A largely exposed stretch of β-strands and loops poses a mixed chemical problem: a binder must cover aromatic and aliphatic side chains while accommodating the lysines and acids among them. The target here was a putative bacterial pterin-4-alpha-carbinolamine dehydratase, and the binder was an antibody Fv. Target–binder complexes were modeled, so every structure and outcome below is a prediction rather than a measurement.

Target sequence: MTLKEKTCIPCKEGIDPLQKEHYSPLLSQLEHGWNVVDEKYLEKTFLFKNFEIALEFTNRIGEIAENEGHHPDIFLSWGKVVVTLFTHKINGLSESDFILASKLEAPFQECQN

Starting Fv: VH: EVQLLESGGGLVQPGGSLRLSCAASGFTFSSSFMSWVRQAPGKGLEWVSAIGFDGDGTYYADSVKGRFTISRDNSKNTLYLQMNSLRAEDTAVYYCAKIDSTTMYWGQGTLVTVSS VL: DIQMTQSPSSLSASVGDRVTITCRASQSIHSELNWYQQKPGKAPKLLIYAASKLQSGVPSRFSGSGSGTDFTLTISSLQPEDFATYYCQQNLLLYSITFGQGTKVEIK

Predicted complex (target, then binder):
Amino acid sequence: MTLKEKTCIPCKEGIDPLQKEHYSPLLSQLEHGWNVVDEKYLEKTFLFKNFEIALEFTNRIGEIAENEGHHPDIFLSWGKVVVTLFTHKINGLSESDFILASKLEAPFQECQN
Amino acid sequence: EVQLLESGGGLVQPGGSLRLSCAASGFTFSSSFMSWVRQAPGKGLEWVSAIGFDGDGTYYADSVKGRFTISRDNSKNTLYLQMNSLRAEDTAVYYCAKIDSTTMYWGQGTLVTVSS
Amino acid sequence: DIQMTQSPSSLSASVGDRVTITCRASQSIHSELNWYQQKPGKAPKLLIYAASKLQSGVPSRFSGSGSGTDFTLTISSLQPEDFATYYCQQNLLLYSITFGQGTKVEIK
Repeated sequence: MTLKEKTCIPCKEGIDPLQKEHYSPLLSQLEHGWNVVDEKYLEKTFLFKNFEIALEFTNRIGEIAENEGHHPDIFLSWGKVVVTLFTHKINGLSESDFILASKLEAPFQECQN
Repeated sequence: EVQLLESGGGLVQPGGSLRLSCAASGFTFSSSFMSWVRQAPGKGLEWVSAIGFDGDGTYYADSVKGRFTISRDNSKNTLYLQMNSLRAEDTAVYYCAKIDSTTMYWGQGTLVTVSS
Repeated sequence: DIQMTQSPSSLSASVGDRVTITCRASQSIHSELNWYQQKPGKAPKLLIYAASKLQSGVPSRFSGSGSGTDFTLTISSLQPEDFATYYCQQNLLLYSITFGQGTKVEIK
């Protein structure tokens, strides 16, 4: 079962965040451009033709996040969306961060048409 | 590989005009965000202007607003900078740049000297 | 505009030294920060992108770290070819790219 076929599951409080040896295999399953920052955040920058398309992408990924019950931080500006994933309950990365990230590539490709 | 080649630099008097060109190859020009960056002699780097894919967004540093115009011709894979009302402080090497999602690719630069 | 403040403006170092250069943004730029090396008469050369990612062909003695507002470029063991000026650059906003003022690394 690939990451994008999985469903985000809420983390329990007190569970340790994923360390590099455990998140590196998950990161390798994502499309290019996803980066782990400070061993704590999963982040990617998406570029678009203009503000309208960037906003369309933002709305599409917002719907996905709501359906999964797992929510990114989204920075929207003209032609650019920066998505940052982080599991607050554990102050770090969980598998759900990578599952959600994997689901954003389809809407990205669709908004590039 | 990304290749950017600037041309059109030279000596011009204050108040004069000059048009820079940048020939692009090795990438899909019509779907790339393009920019001009300059560097005065012995000084740091200064962003000048940027333009969206089809020219549907143009942006300028305050220091050049109203005097410089960025444009592009996607059929010729060429970026332009029209510089009017030139001042001595516009003296710099001007670089053409392609903006990727997380970085910039640079040309070799063309020197503009504004002097009487 | 997002202001980028580099420190120090210059430093003197010997071959083999560890060199650290810092860059501070006036507001969070996430990981939207690049580091460049520039030698006299040459265009800037990209070293680090996305705050910490090493550009292809750049020696592993270069590393970058940080996110948000505080960023660091480190050269673990300075080589003769590393004497140059280094710039940080934010590109969070496509319409307002800004650079740090530069850090000149000189032979001691």

Numbering runs sequentially along each chain, without an antibody numbering scheme. Binder residues carry HC (heavy chain) or LC (light chain), and unprefixed residues belong to the target. Each mutant was compared with the parent, the best design up to that point.

In the starting model, the heavy chain covered Thr45, the Leu47–Lys49 stretch and Trp78. LC CDR3 lay against Leu47, Phe75 and the Trp78–Lys80 turn, while other light-chain residues reached Asn35, Val37, Asp38, Glu43 and Thr45.

## Mutant 1: HC D100S, LC L93N

HC D100S with LC L93N was predicted to bind far worse, and the starting design remained the parent. HC Asp100 had only grazed Leu47, whereas LC Leu93 had packed against Phe75. The mutant gave no reliable complex. An amide may be a poor substitute for leucine beside that ring, but the two effects could not be separated.

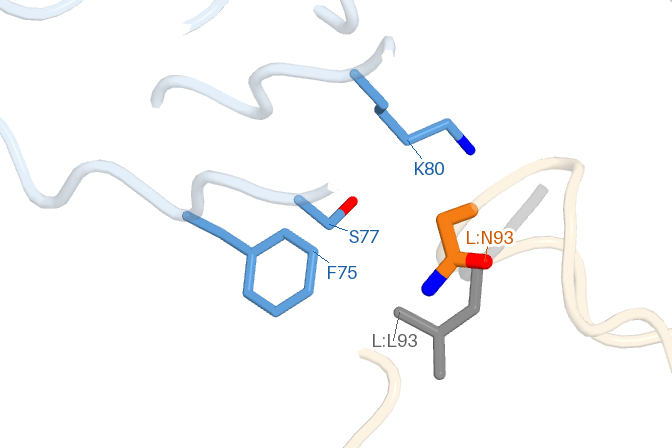
LC L93N overlaid on the parent's pose near Phe75, Ser77 and Lys80, with the old side chain gray, the new one orange and target residues blue. In every panel, a dashed line is a polar contact in that particular model; the text goes by what most predictions agree on, which may be fewer bonds.

## Mutant 2: HC F53E

HC F53E came out behind in the prediction and was dropped. In CDR2, HC Phe53 had rested on Phe48 and Lys49, but glutamate only brushed the lysine. The HC Asp54 salt bridge to Lys49 also disappeared, as did the contacts of HC Tyr59 with Trp78. A second acid apparently unsettled the loop instead of exploiting the nearby positive charge.

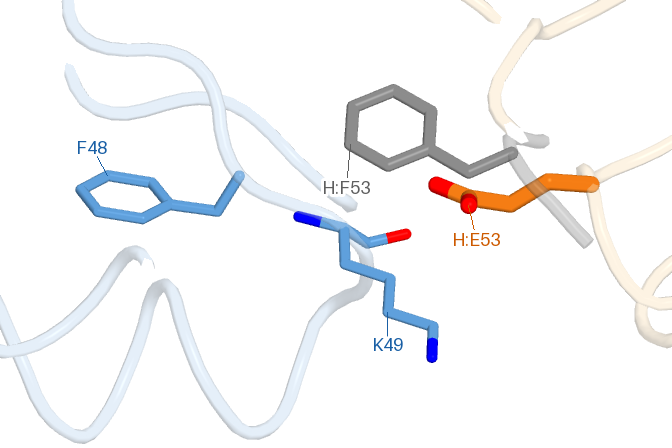
HC F53E beside Phe48 and Lys49.

## Mutant 3: HC D56N, LC L94F

Combining HC D56N and LC L94F was predicted to be strongly deleterious, so neither was kept. HC Asp56 had sat at the fringe of Lys49, Asn50 and Trp78, while LC Leu94 had fitted against Leu47, Gly79 and Lys80. No dependable pose emerged. A rigid ring may have crowded the turn, though the lost charge could also have mattered.

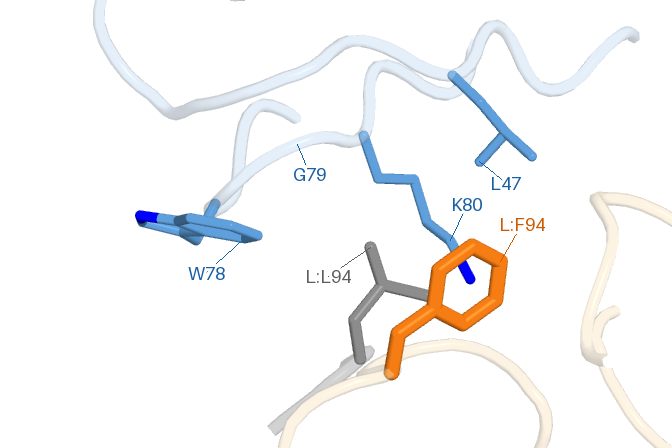
LC L94F among Leu47, Trp78, Gly79 and Lys80.

## Mutant 4: HC S101A, LC E32L, LC Y95E

The mutant carrying HC S101A, LC E32L and LC Y95E was predicted to bind better and became the parent. HC Ala101 kept the serine's packing on Thr45 and Leu47. LC Leu32 gave up the glutamate's hydrogen bond to Thr45 and salt bridge to Lys80, packing instead on Thr45 and Val82. LC Glu95 made only glancing contact with Trp78, where the tyrosine had packed.

Nonpolar cover of the strands may have outweighed the lost polar bonds, since charged groups pay to shed water. No substitution was tested alone.

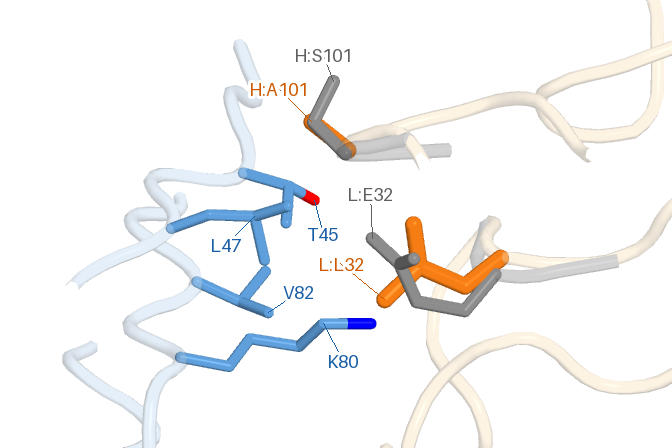
LC E32L and HC S101A near Thr45, Leu47, Lys80 and Val82.

## Mutant 5: HC F33L, HC D54G, LC L94M

Together, HC F33L, HC D54G and LC L94M were predicted to bind worse and were discarded. HC Phe33 in CDR1 had packed on Leu47 and Trp78, but leucine hardly reached the tryptophan. HC Gly54 lost the aspartate's packing and salt bridge with Lys49. LC Met94 held Leu47 and Lys80 but not Gly79. Any of these losses could have contributed.

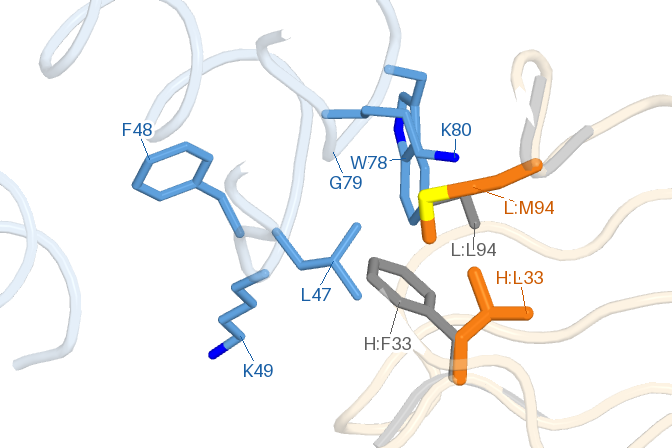
LC L94M and HC F33L near Leu47–Lys49 and Trp78–Lys80.

## Mutant 6: HC F53P

HC F53P came out ahead in the prediction and was carried into the new parent. Proline kept the packing on Lys49 but left Phe48, and HC Tyr59 lost its hydrogen bond to Trp78. Meanwhile HC Phe33 gained Lys49, and both LC Leu94 and LC Glu95 settled against Trp78. Unlike the earlier glutamate, a compact, uncharged ring that restrains the backbone may have helped neighboring residues seat.

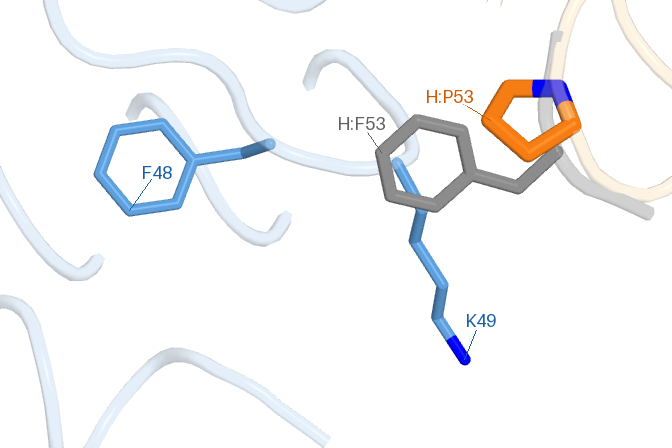
HC F53P next to Phe48 and Lys49.

## Mutant 7: HC F33V, LC A50S, LC L94M

With HC F33V, LC A50S and LC L94M, predicted binding was much worse, and the parent stood. HC Phe33 had spanned Leu47, Phe48, Lys49 and Trp78, whereas valine reached only Trp78. LC Ser50 lost the alanine's faint contact with Asn35, and LC Glu95 left Trp78. LC Met94 added Leu47 and HC Tyr59 regained its hydrogen bond, evidently without compensating. The missing aromatic ring was a plausible cause, though not an isolated one.

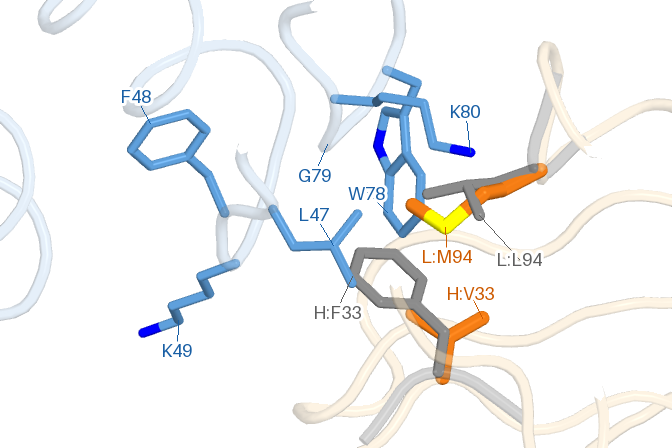
LC L94M and HC F33V beside Leu47–Lys49 and Trp78–Lys80.

## Mutant 8: LC S31F

On its own, LC S31F was predicted to be highly deleterious and was not retained. The CDR1 serine had packed on Val37 and hydrogen-bonded to Glu43 through both side chain and backbone. Phenylalanine packed on Val37, Asp38 and Tyr41 but lost those bonds.

LC Lys53 gained a bond to the Val36 backbone, yet LC Ser67 lost its bond to Asp38, HC Ala101 left Leu47 and LC Leu32 left Lys80. The bulky ring probably shifted the Fv while depriving a carboxylate of its partner.

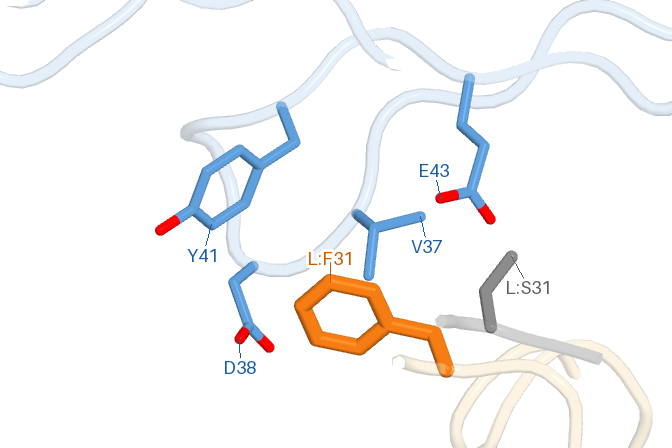
LC S31F with Val37, Asp38, Tyr41 and Glu43.

## Mutant 9: LC L94R

LC L94R fell far behind the parent in the prediction and was set aside. Leucine had nestled against Trp78, Gly79 and Lys80, and with arginine the complex could not be modeled confidently. A long cation probably suited neither this close packing nor the neighboring lysine.

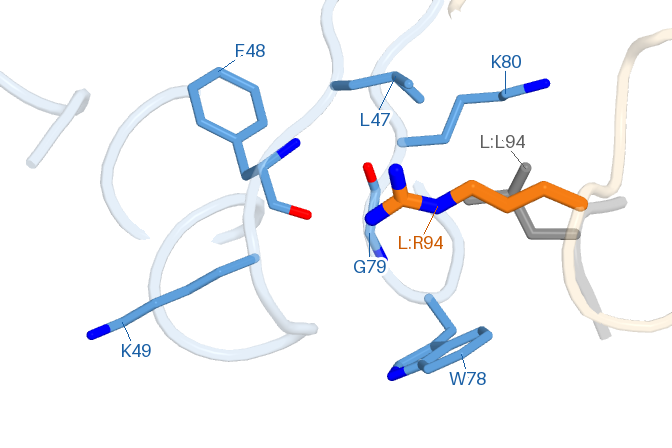
LC L94R superposed on the parent's pose, near Leu47–Lys49 and Trp78–Lys80.

## Mutant 10: HC F33L, HC Y59M

The pairing of HC F33L with HC Y59M was predicted to bind worse, leaving the parent unchanged. HC Leu33 retained Leu47 and Trp78 but not Phe48 or Lys49, while HC Met59 packed on Trp78 as the tyrosine had. LC Leu92 lost its backbone bond to Lys80, and LC Leu94 slipped off Trp78. Aliphatic side chains seemed to support this region less well than the aromatic pair.

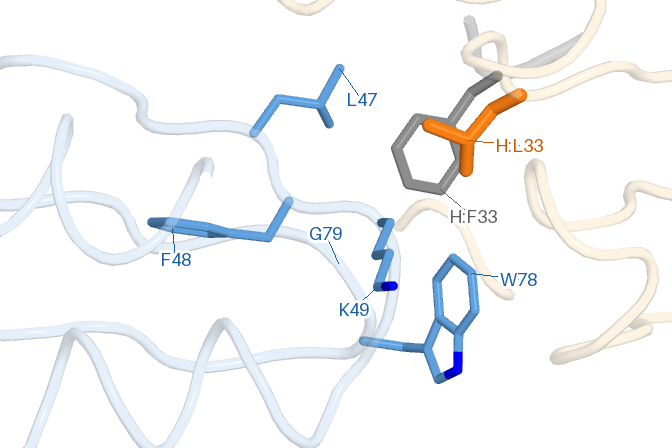
HC F33L facing Leu47, Phe48, Lys49, Trp78 and Gly79.

## Mutant 11: HC F33Q, LC L93V

HC F33Q plus LC L93V was predicted to be severely deleterious, and both were left behind. No trustworthy pose was obtained. Glutamine put a polar group where a ring had bridged Leu47–Lys49 and Trp78, and valine shortened the side chain that had met Phe75. Either could have undermined the nonpolar packing.

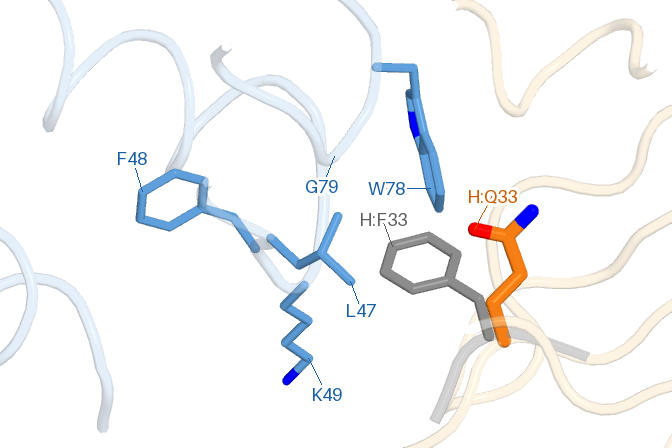
HC F33Q near Leu47, Phe48, Lys49, Trp78 and Gly79.

## Mutant 12: LC N91E

LC N91E was predicted to be neutral and was not adopted. Like the asparagine, glutamate hydrogen-bonded to Lys80 through its own backbone, which may explain the tolerance. The added charge formed no salt bridge, and LC Leu94 lost contact with Gly79.

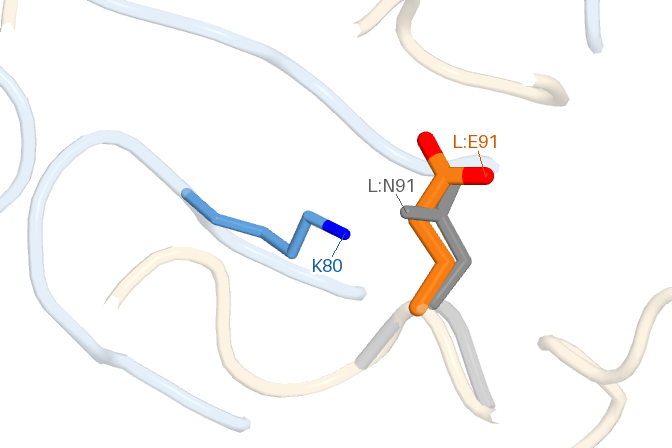
LC N91E beside Lys80.

## Mutant 13: HC F33R

The single substitution HC F33R was predicted to bind much worse, so the phenylalanine stayed. Its packing on Leu47, Phe48, Lys49 and Trp78 gave way to an uncertain pose. Arginine would have brought positive charge into a largely nonpolar patch beside Lys49. Together with the leucine, valine and glutamine mutants, this suggested a need for a broad, uncharged ring.

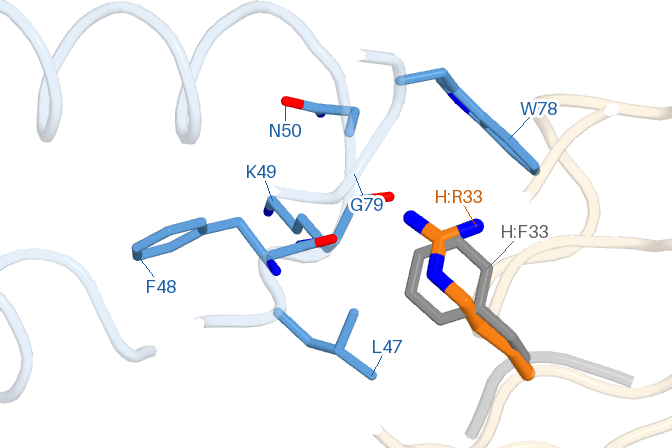
HC F33R laid onto the parent's pose near Leu47–Asn50, Trp78 and Gly79.

## Mutant 14: HC G57E, LC E95V

HC G57E and LC E95V together came out far behind in the prediction and were rejected. HC Gly57 had skimmed Trp78 and LC Glu95 had packed on it, but neither replacement held a steady target contact. LC Leu32 also left Val82. Uncovering Trp78 or altering loop shape may have contributed, although these contacts did not fully explain so large a drop.

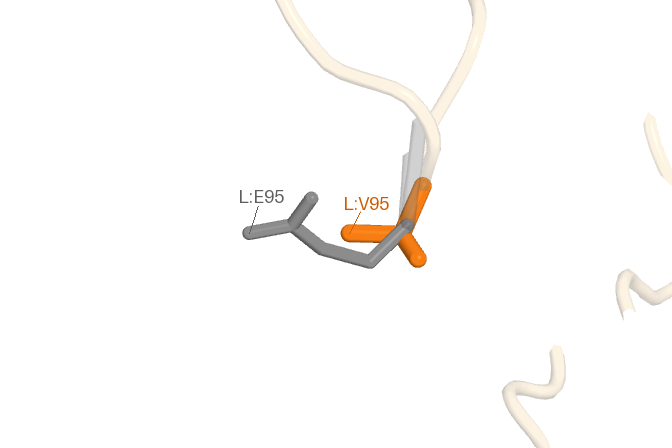
LC E95V with the parent laid onto the mutant's pose, where no target residue is close enough to be drawn.

## Mutant 15: HC Y59R, LC L94R

Introducing HC Y59R alongside LC L94R was predicted to make binding far worse, and the parent was kept. Both original residues had packed on Trp78, and the mutant had no credible pose. Since LC L94R alone had behaved likewise, little could be inferred about HC Arg59.

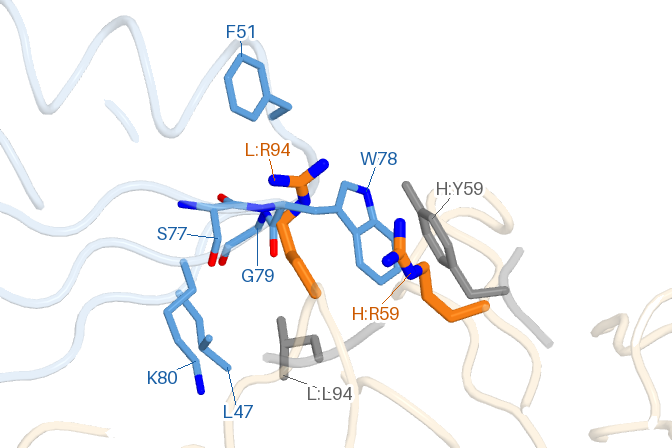
LC L94R and HC Y59R overlaid on the parent's pose near Leu47, Phe51 and Ser77–Lys80.

## Mutant 16: LC N91Y, LC L92F

LC N91Y with LC L92F was predicted to be very deleterious, and neither went forward. Both parent residues had bonded to Lys80 through their backbones, and LC Leu92 had also packed on Phe75. The mutant could not be placed with confidence. Adjacent aromatic rings may have been too bulky to let the CDR3 backbone approach the lysine.

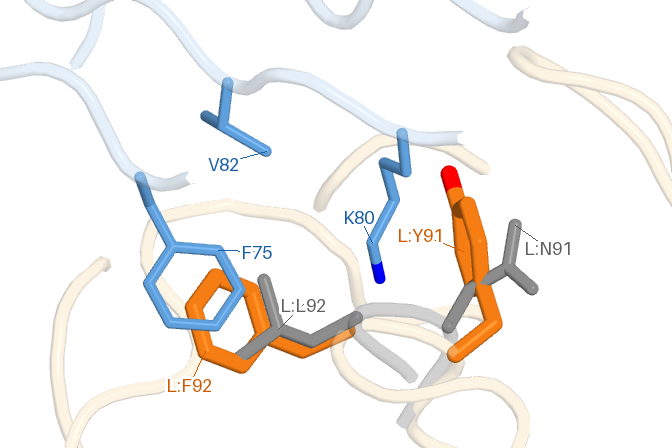
LC L92F and LC N91Y near Phe75, Lys80 and Val82.

## Mutant 17: HC D54F

For HC D54F, the prediction was much worse binding, and the parent was retained. The aspartate had by now only lightly touched Lys49, whereas phenylalanine packed on it. HC Tyr59 regained its bond to Trp78, but LC Leu94 and LC Glu95 both lost that ring. Since the glycine-bearing mutant had also fallen behind, an acid near Lys49 may have been useful even without close contact.

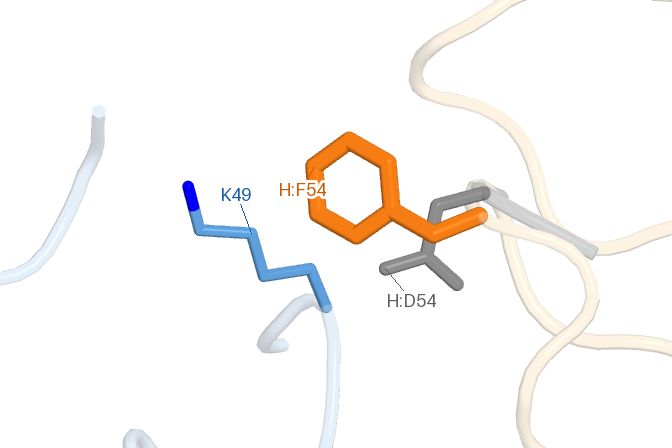
HC D54F against Lys49.

## Mutant 18: HC T102Y, LC H30F

HC T102Y with LC H30F was predicted to bind better, and both were kept. In CDR3, HC Thr102 had made no lasting contact, while tyrosine packed on Thr45 and hydrogen-bonded to the backbones of Gly33 and Thr45. LC His30 had rested on Glu43, but phenylalanine lay on Phe75 and Val82 instead.

LC Lys53 gained a hydrogen bond to Asn35, and LC Leu32 lost Lys80 and Val82. Each new ring appeared to find a complementary surface, though their separate contributions were unknown.

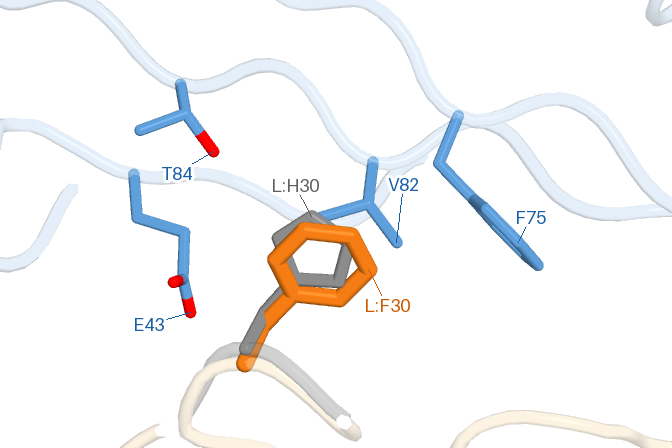
LC H30F near Glu43, Phe75, Val82 and Thr84.

## The best design and what the target favors

Mutant 18 was the best design overall, with a confidently modeled interface and predicted binding far better than the start. It carried HC F53P, S101A and T102Y, and LC H30F, E32L and Y95E.

Final Fv: VH: EVQLLESGGGLVQPGGSLRLSCAASGFTFSSSFMSWVRQAPGKGLEWVSAIGPDGDGTYYADSVKGRFTISRDNSKNTLYLQMNSLRAEDTAVYYCAKIDAYTMYWGQGTLVTVSS VL: DIQMTQSPSSLSASVGDRVTITCRASQSIFSLLNWYQQKPGKAPKLLIYAASKLQSGVPSRFSGSGSGTDFTLTISSLQPEDFATYYCQQNLLLESITFGQGTKVEIK

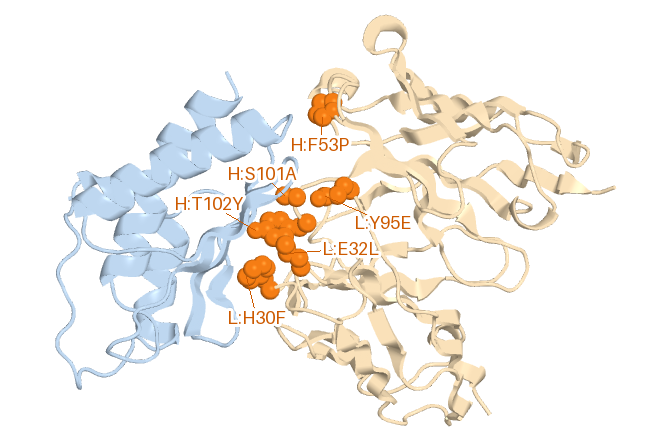
The final complex, with the target pale blue, the binder pale orange and side chains differing from the start as orange spheres.

The predictions favored a nonpolar center, with phenylalanine at HC 33 spanning Leu47–Lys49 and Trp78, and leucine at LC 94 against Trp78–Lys80. HC Tyr59 and LC Glu95 added cover on Trp78. Leucines at LC 92 and 93 met Phe75, while the LC 91 and 92 backbones held Lys80. Near Lys49, proline at HC 53 and aspartate at HC 54 were preferred.

Along the strands, the favored combinations placed alanine at HC 101, tyrosine at HC 102, phenylalanine at LC 30 and leucine at LC 32. The polar edge suited hydrogen-bond donors: a small serine at LC 31 for Glu43, LC Lys53 for Asn35 and framework LC Ser67 for Asp38.

The predictions argued against arginine at HC 33 or LC 94, glutamate at HC 53, and phenylalanine at LC 31 or HC 54. Mutants that shrank HC 33 or put new aromatic rings into LC CDR3 also fared poorly. Added bulk was favored where it reached suitable surface and left the Glu43 hydrogen bond and Trp78 packing in place.